# Mutating a nanobody against an archaeal prefoldin subunit

The target is a prefoldin subunit from Archaea, possibly a single domain of it: MSLNGEHMSEMEQFQVVVSEIQSVRQQMASLNAQIMELKATSDAVTNQPAELSLHQQLGGILIEVADRKSLIEVLNKDVSTLTEHLERLQTREVDLVNSYEELKKVLEGSN

The starting nanobody, numbered sequentially along its chain: QVQLVESGGGLVQPGRSLRLSCAASGYKLRFATVAWYRQAPGKQRELVASISSSGRTDYADSVKGRFTISRDNGKNTVYLQMNSLKPEDTAVYYCNVEFADYWGQGTQVTVSS

The two are predicted to dock like this:
């Protein structure tokens, strides 16, 4: 159990690190799924025949897409933004795993 | 109890150097990312530099090449070496450790002629 403002043992630090690894991995999976969906949507919009209309859902309504190029630009920008966030989470996971390994060594040496 | 104590600030002329220290008690810094933040009057607190448990460092663009973050695990202390100080570096500097949910009073750095 983490106790802010009080002494935090190596076991408590270990438990927090494990929880954070699980949280980061869940966030990475969610972002990866969102990125895949956005890429698929961008591809679908790009490949839609020009004579067929496109609509996007906003809340409970569908709105006709007037400018396909602008929609594709927004989707690709969103992919780029989420990919940067995913990369930051990947780096954080590496650091957390290193903390996990170092804490594990200390705790095993105490036994 | 967990405590982070920042020190090493002061009033200096532009172009001079300061070394900030962040000493921790009740928490082992070796296992966590430690970061320096700064907050100038009327501005939001911004990340300045960080050092991970594996030694990986990151810096804000405004301080790259001038500031160096380092760690001494034997002393449970993280340092921020600040060279070529500019008036724009004037701020209260805070250290923060991941998983710690508080901020100390910080240390004031003032750069002026």
């Amino acid at each position: 159990m983490s106790l802010n403002g009080e002494h935090m043992s190596e076991m408590e630090q270990f438990q927090v690190v494990v929880s954070e690894i699980q949280s980061v991995r869940q966030q990475m999976a969610s972002l990866n799924a969102q990125i895949m969906e956005l890429k698929a949507t961008s591809d679908a919009v790009t490949n839609q025949p020009a004579e067929l209309s496109l609509h996007q859902q906003l809340g409970g309504i569908l709105i006709e897409v007037a400018d396909r190029k602008s929609l594709i630009e927004v989707l690709n920008k969103d992919v780029s933004t989420l990919t940067e966030h995913l990369e930051r989470l990947q780096t954080r996971e590496v650091d957390l795993v290193n903390s996990y390994e170092e804490l594990k060594k200390v705790l095993e040496g105490s036994n | 109890q967990v405590q982070l104590v920042e020190s090493g600030g002061g009033l200096v002329q532009p172009g001079r150097s300061l070394r900030l220290s962040c000493a921790a008690s009740g928490y082992k810094l070796r296992f966590a990312t430690v970061a320096w933040y700064r907050q100038a009057p009327g501005k939001q607190r911004e990340l300045v530099a960080s050092i991970s448990s594996s030694g990986r460092t990151d810096y804000a663009d405004s301080v790259k090449g001038r500031f160096t973050i380092s760690r001494d695990n034997g002393k449970n202390t993280v340092y921020l070496q600040m060279n070529s100080l500019k008036p724009e570096d004037t701020a209260v500097y805070y250290c923060n450790v991941e998983f710690a949910d508080y901020w100390g009073q910080g240390t004031q750095v003032t750069v002026s002629s």

Every structure and binding outcome here comes from computation rather than experiment.

## Trial 1: E98→P

The binder's E98, in CDR3, forms a salt bridge with target R92. How does predicted affinity change with proline there?

It falls, and the starting design remains the reference, the best design so far. The variant has no reliable pose, but proline removes the charge and restricts the backbone, and either could hurt in this version of the loop.

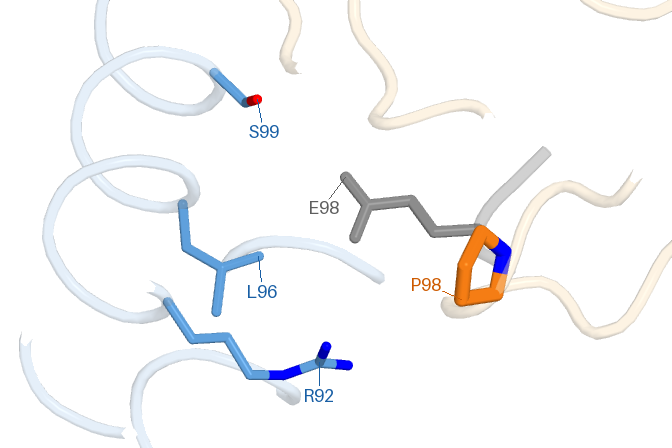
E98→P near target R92, L96 and S99, with the old side chain gray, the new one orange and target residues blue. Here and below, any dashes link polar atoms that lie close in one sampled model; the text follows the consensus of the predictions, so the two can differ.

## Trial 2: K28→V + R30→S + F99→N + A100→T

In CDR1, K28 touches target E10 and Q13, and R30 pairs with target E102. In CDR3, F99 lies against target V16, V17 and E20, while A100 has no steady partner. Is this set a gain, a loss or neutral?

It is a large predicted loss, with no dependable placement on the target. Giving up positive charges and an aromatic ring may explain it, though no single mutation can be blamed.

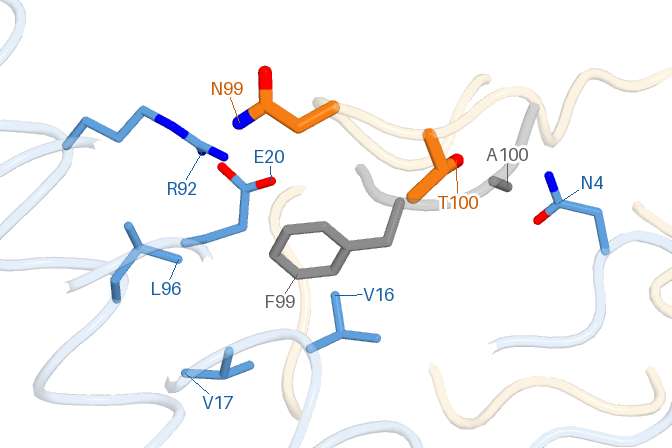
F99→N and A100→T, overlaid on the reference pose, near target V16, V17 and E20.

## Trial 3: R56→V

R56, in CDR2, rests on target T91 and forms a salt bridge with target D95. Does valine gain or lose affinity?

It loses a great deal of predicted affinity, and its binding mode is uncertain. Short, uncharged valine probably cannot replace arginine's reach or its pairing with aspartate.

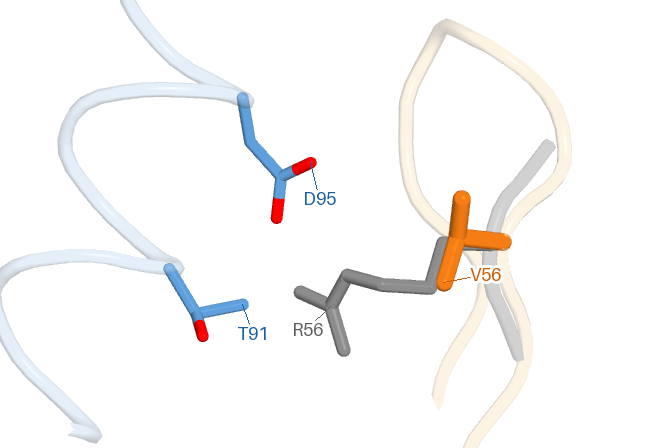
R56→V, overlaid on the reference pose, beside target T91 and D95.

## Trial 4: T33→I

T33, in CDR1, makes no lasting contact with the target. How would binding shift with isoleucine?

It is predicted to stay about the same, so the reference stands. I33 packs against target D95 and L96, but binder S52 and S53 lose hydrogen bonds to D95, and S53 loses another to target N98. The gains and losses may cancel.

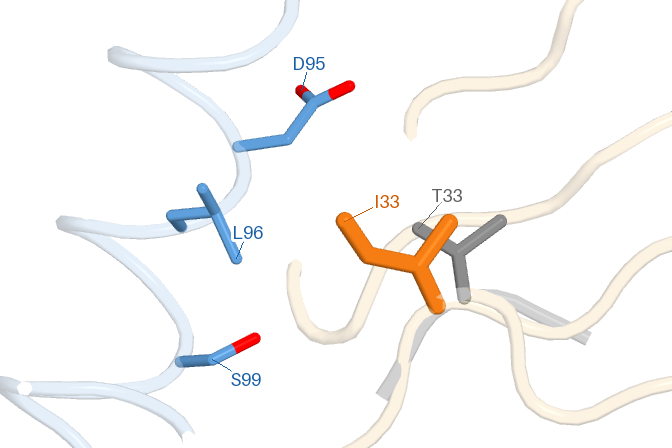
T33→I with target D95, L96 and S99.

## Trial 5: E98→L

Leucine replaces E98, the salt-bridge partner of target R92. What happens to predicted affinity?

It drops, and no clear pose emerges. Leucine lacks proline's backbone constraint, so the two results together suggest that glutamate itself is useful in the starting loop.

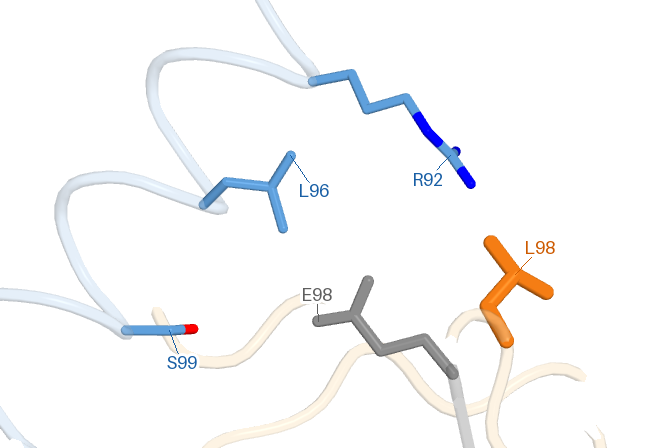
E98→L with target R92, L96 and S99.

## Trial 6: G26→P + R30→Y + S53→R + R56→T

G26 shares a backbone hydrogen bond with target M8, and S53 hydrogen-bonds to target D95, N98 and S99. R30 and R56 pair with target E102 and D95, respectively. Gain, loss or neutral?

The prediction is a heavy loss, without a trustworthy pose. Replacing R56 was already costly alone, and proline cannot donate a backbone hydrogen bond, but the effects cannot be separated.

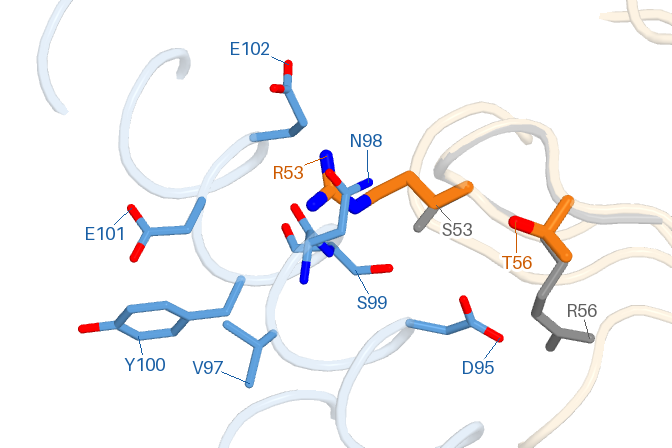
S53→R and R56→T, overlaid on the reference pose, near target D95, N98, S99 and E102.

## Trial 7: S52→T

S52, in CDR2, sits against target D95 and hydrogen-bonds to it. Does threonine gain or lose affinity?

It loses predicted affinity, and the complex cannot be placed with confidence. Threonine keeps the hydroxyl, so its extra methyl group may crowd the site or misalign the bond.

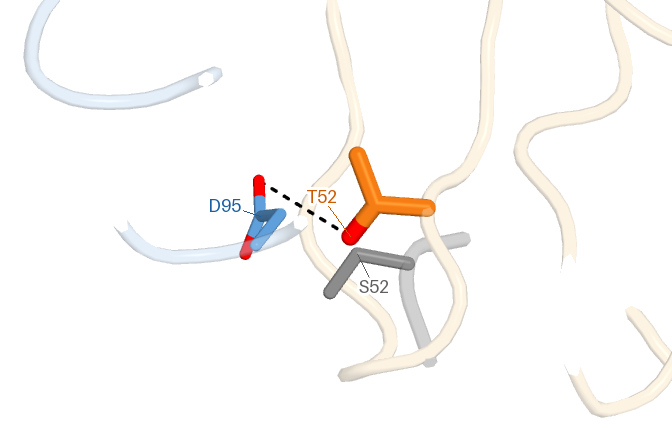
S52→T beside target D95.

## Trial 8: Y27→R

Y27, in CDR1, leans on target M8 and Q13. How would binding shift with arginine?

It is expected to weaken. There is no firm pose to inspect, but a charged side chain is plausibly a poor neighbor for nonpolar methionine.

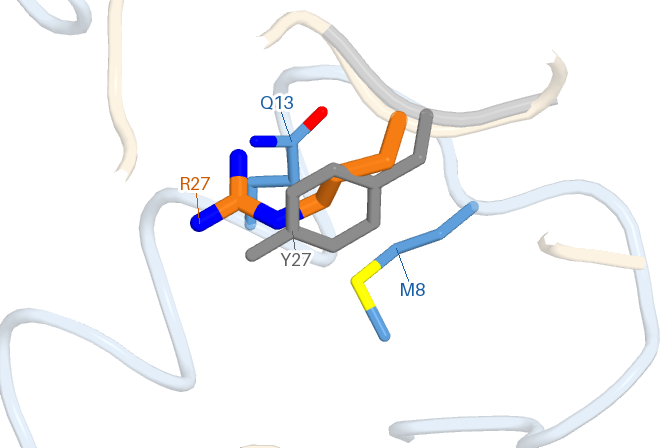
Y27→R, overlaid on the reference pose, with target M8 and Q13.

## Trial 9: S53→V

S53, in CDR2, hydrogen-bonds to target N98, S99 and the backbone of D95. How does predicted affinity respond to valine?

It falls, and the pose is unsettled. Valine is bulkier and has no hydroxyl, which probably suits this polar stretch of helix poorly.

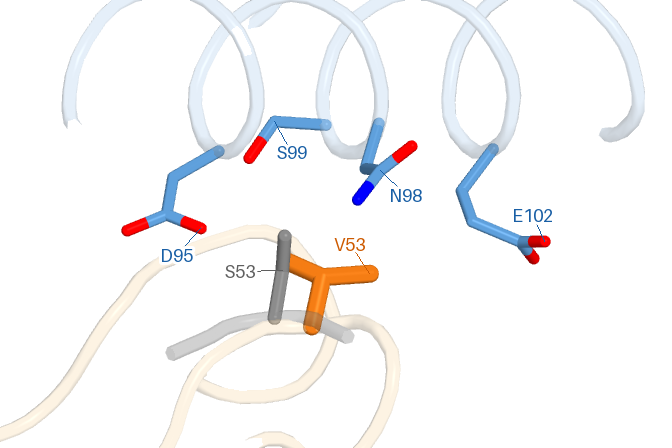
S53→V with target D95, N98, S99 and E102.

## Trial 10: Y27→V

Valine replaces the Y27 ring that touches target M8 and Q13. Is that a gain, a loss or neutral?

It is predicted to be roughly neutral, and the reference is unchanged. V27 keeps the M8 contact, so nonpolar packing may be enough here. The Q13 contact disappears, as does the bridge from binder E98 to target R92, suggesting that this bridge alone does not explain the E98 results.

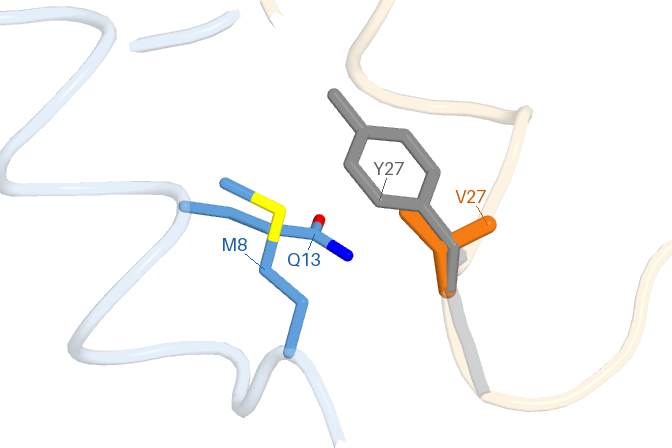
Y27→V with target M8 and Q13.

## Trial 11: A100→P

A100, in CDR3, has no consistent target contact. Does proline gain or lose affinity?

It gains predicted affinity, and this variant becomes the reference. P100 meets target V16, and binder F31 reaches target E10. Binder S52 and S53 lose their hydrogen bonds to target D95, and R56 leaves target T91. The new packing, perhaps helped by a stiffer loop, seems to outweigh those losses.

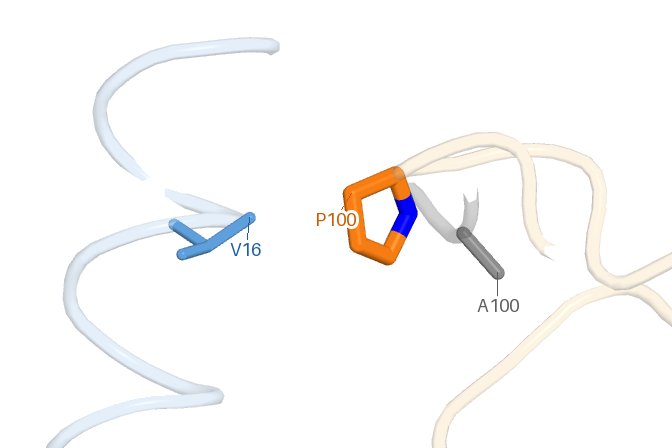
A100→P beside target V16, with the old binder overlaid on the new pose.

## Trial 12: K28→I + T33→I + S54→G + F99→H

K28 now forms a salt bridge with target E10, T33 grazes target D95, S54 rests on target N98, and F99 covers target V16 and E20. How would binding shift with all four replaced?

It is predicted to weaken, so none is kept. I33 packs against target D95 and L96, while H99 hydrogen-bonds to E20 and touches target R92 and L96. However, I28 loses the salt bridge, and binder G54 and S53 lose their interactions with N98. Those losses may dominate, though their individual shares are unknown.

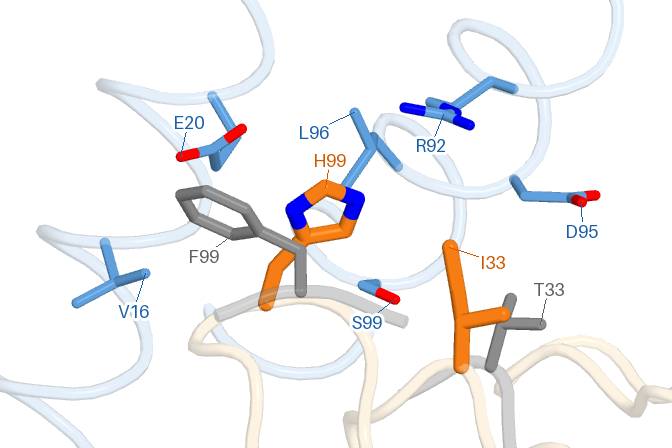
F99→H and T33→I with target E20, R92, D95 and L96.

## Trial 13: T57→I + E98→P + F99→H + Y102→M

T57, in CDR2, has no steady partner. In CDR3, E98 now sits near the like-charged target D95, F99 touches target V16 and E20, and Y102 only brushes target M8. What happens to predicted affinity?

It rises, and all four mutations enter the reference. H99 packs against target E20 and L96 and hydrogen-bonds to target R92, while I57, P98 and M102 make no stable contacts. Binder V2 meets target H7, R56 regains target T91, and S54 takes over from S53 in bonding to target N98.

E98→P hurt in the starting design, but here it removes a likely repulsion instead of a salt bridge. That may help, as may histidine's polar ring, but neither is tested alone in this background.

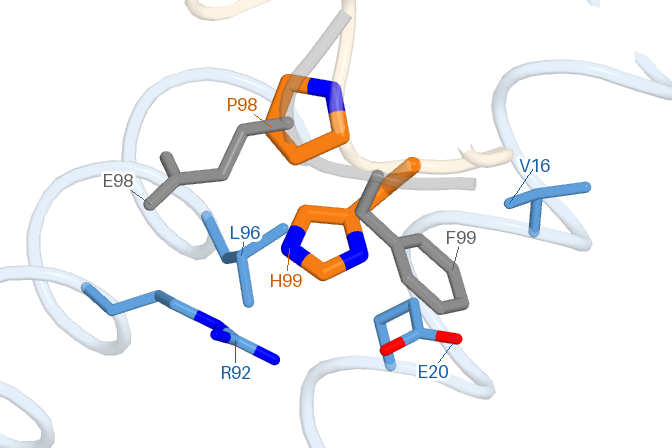
F99→H and E98→P with target V16, E20, R92 and L96.

## Trial 14: K28→I

K28 lies along target E10, pairs with its charge and makes a backbone hydrogen bond to target Q13. Is isoleucine alone a gain, a loss or neutral?

It is a large predicted loss. I28 keeps the packing and the backbone bond, but the salt bridge goes, and binder F31 no longer touches E10. Charge therefore seems to matter, consistent with the milder loss in trial 12.

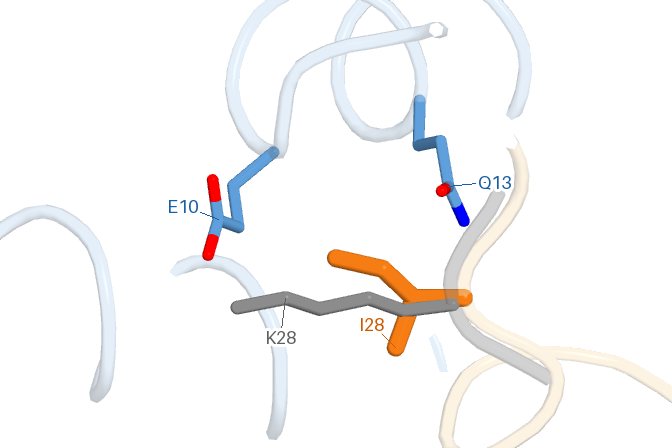
K28→I with target E10 and Q13.

## Trial 15: S53→F

In this reference, S53 hydrogen-bonds to target S99. Does phenylalanine gain or lose affinity?

It loses predicted affinity sharply, leaving no convincing pose. Like valine, it removes the hydroxyl, and its large ring probably has little room against the helix.

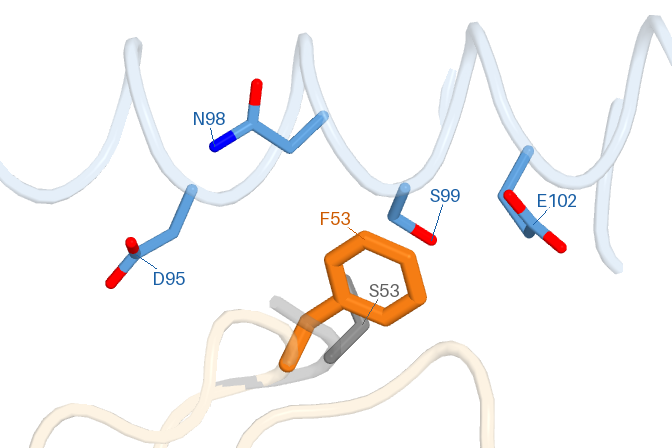
S53→F with target D95, N98, S99 and E102.

## Trial 16: P100→M

P100 now contacts target L3 and M8. How would binding shift with methionine?

It is predicted to strengthen, and M100 joins the reference. It packs against target M8 and V16, and binder H99 picks up target V17. A long, flexible, nonpolar side chain likely fills this hydrophobic patch better than proline does.

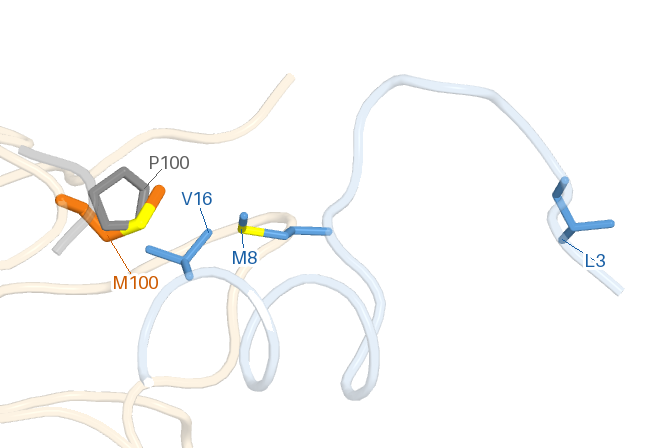
P100→M with target L3, M8 and V16.

## Trial 17: G26→Y + F31→Y + A32→Y + S54→K

G26 bonds to the backbone of target M8. F31 packs against target E10, E102, L103 and V106 and makes a backbone hydrogen bond to target S99, which A32 only skims. S54 hydrogen-bonds to target N98. How does predicted affinity change?

It falls steeply, and the reference stands. The binder is modelled in a different pose: Y26 touches target I35 and M36, Y31 bonds to target E87, Y32 bonds to target Q90, and K54 has no steady partner. The added bulk in CDR1 may prevent the earlier fit, though no mutation is isolated.

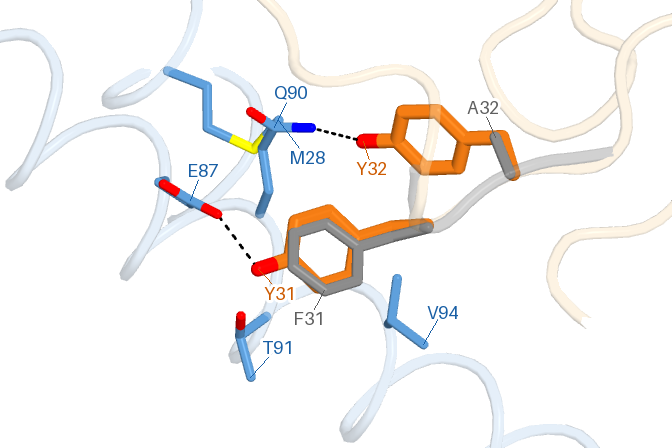
F31→Y and A32→Y near target E87 and Q90, with the old binder overlaid on the new pose.

## The resulting design

The best design comes from trial 16 and carries T57→I + E98→P + F99→H + A100→M + Y102→M. It is predicted to bind far better than the start, with moderate confidence in its interface.

Its sequence: QVQLVESGGGLVQPGRSLRLSCAASGYKLRFATVAWYRQAPGKQRELVASISSSGRIDYADSVKGRFTISRDNGKNTVYLQMNSLKPEDTAVYYCNVPHMDMWGQGTQVTVSS

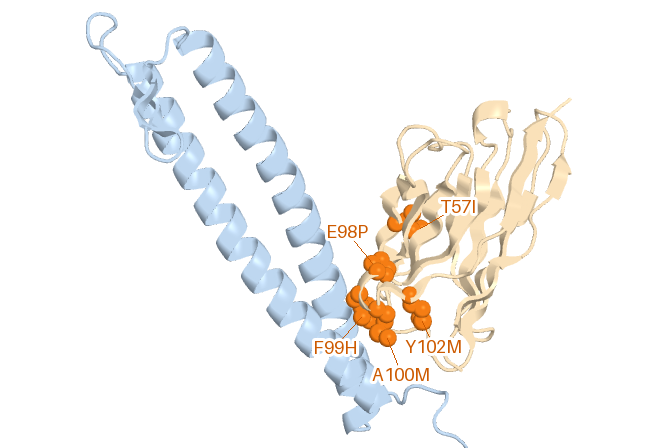
The final complex, with the target pale blue, the binder pale orange and side chains that differ from the start as orange spheres.

## What this target wants

The predictions favor positive side chains facing the target's acidic helical residues: binder K28 at target E10, and binder R56 at target D95. A branched nonpolar replacement at either position is very costly.

In CDR2, they favor small, polar serines at 52 and 53, against target D95 and S99. Binder S54, G26 and the broadly packed F31 also carry the modelled interface, although none is tested alone.

Around target M8 and V16, they favor nonpolar packing: methionine at binder position 100, and tyrosine or valine at 27. Binder H99 fits against target V17, E20 and L96, though its own contribution is unresolved.

The predictions argue against enlarging binder positions 52 or 53, placing arginine at 27, or making the tyrosine-rich combination of trial 17. Position 98 appears to depend on context: glutamate is favored in the starting loop, but proline is accommodated in a reworked loop where that glutamate would sit near target D95.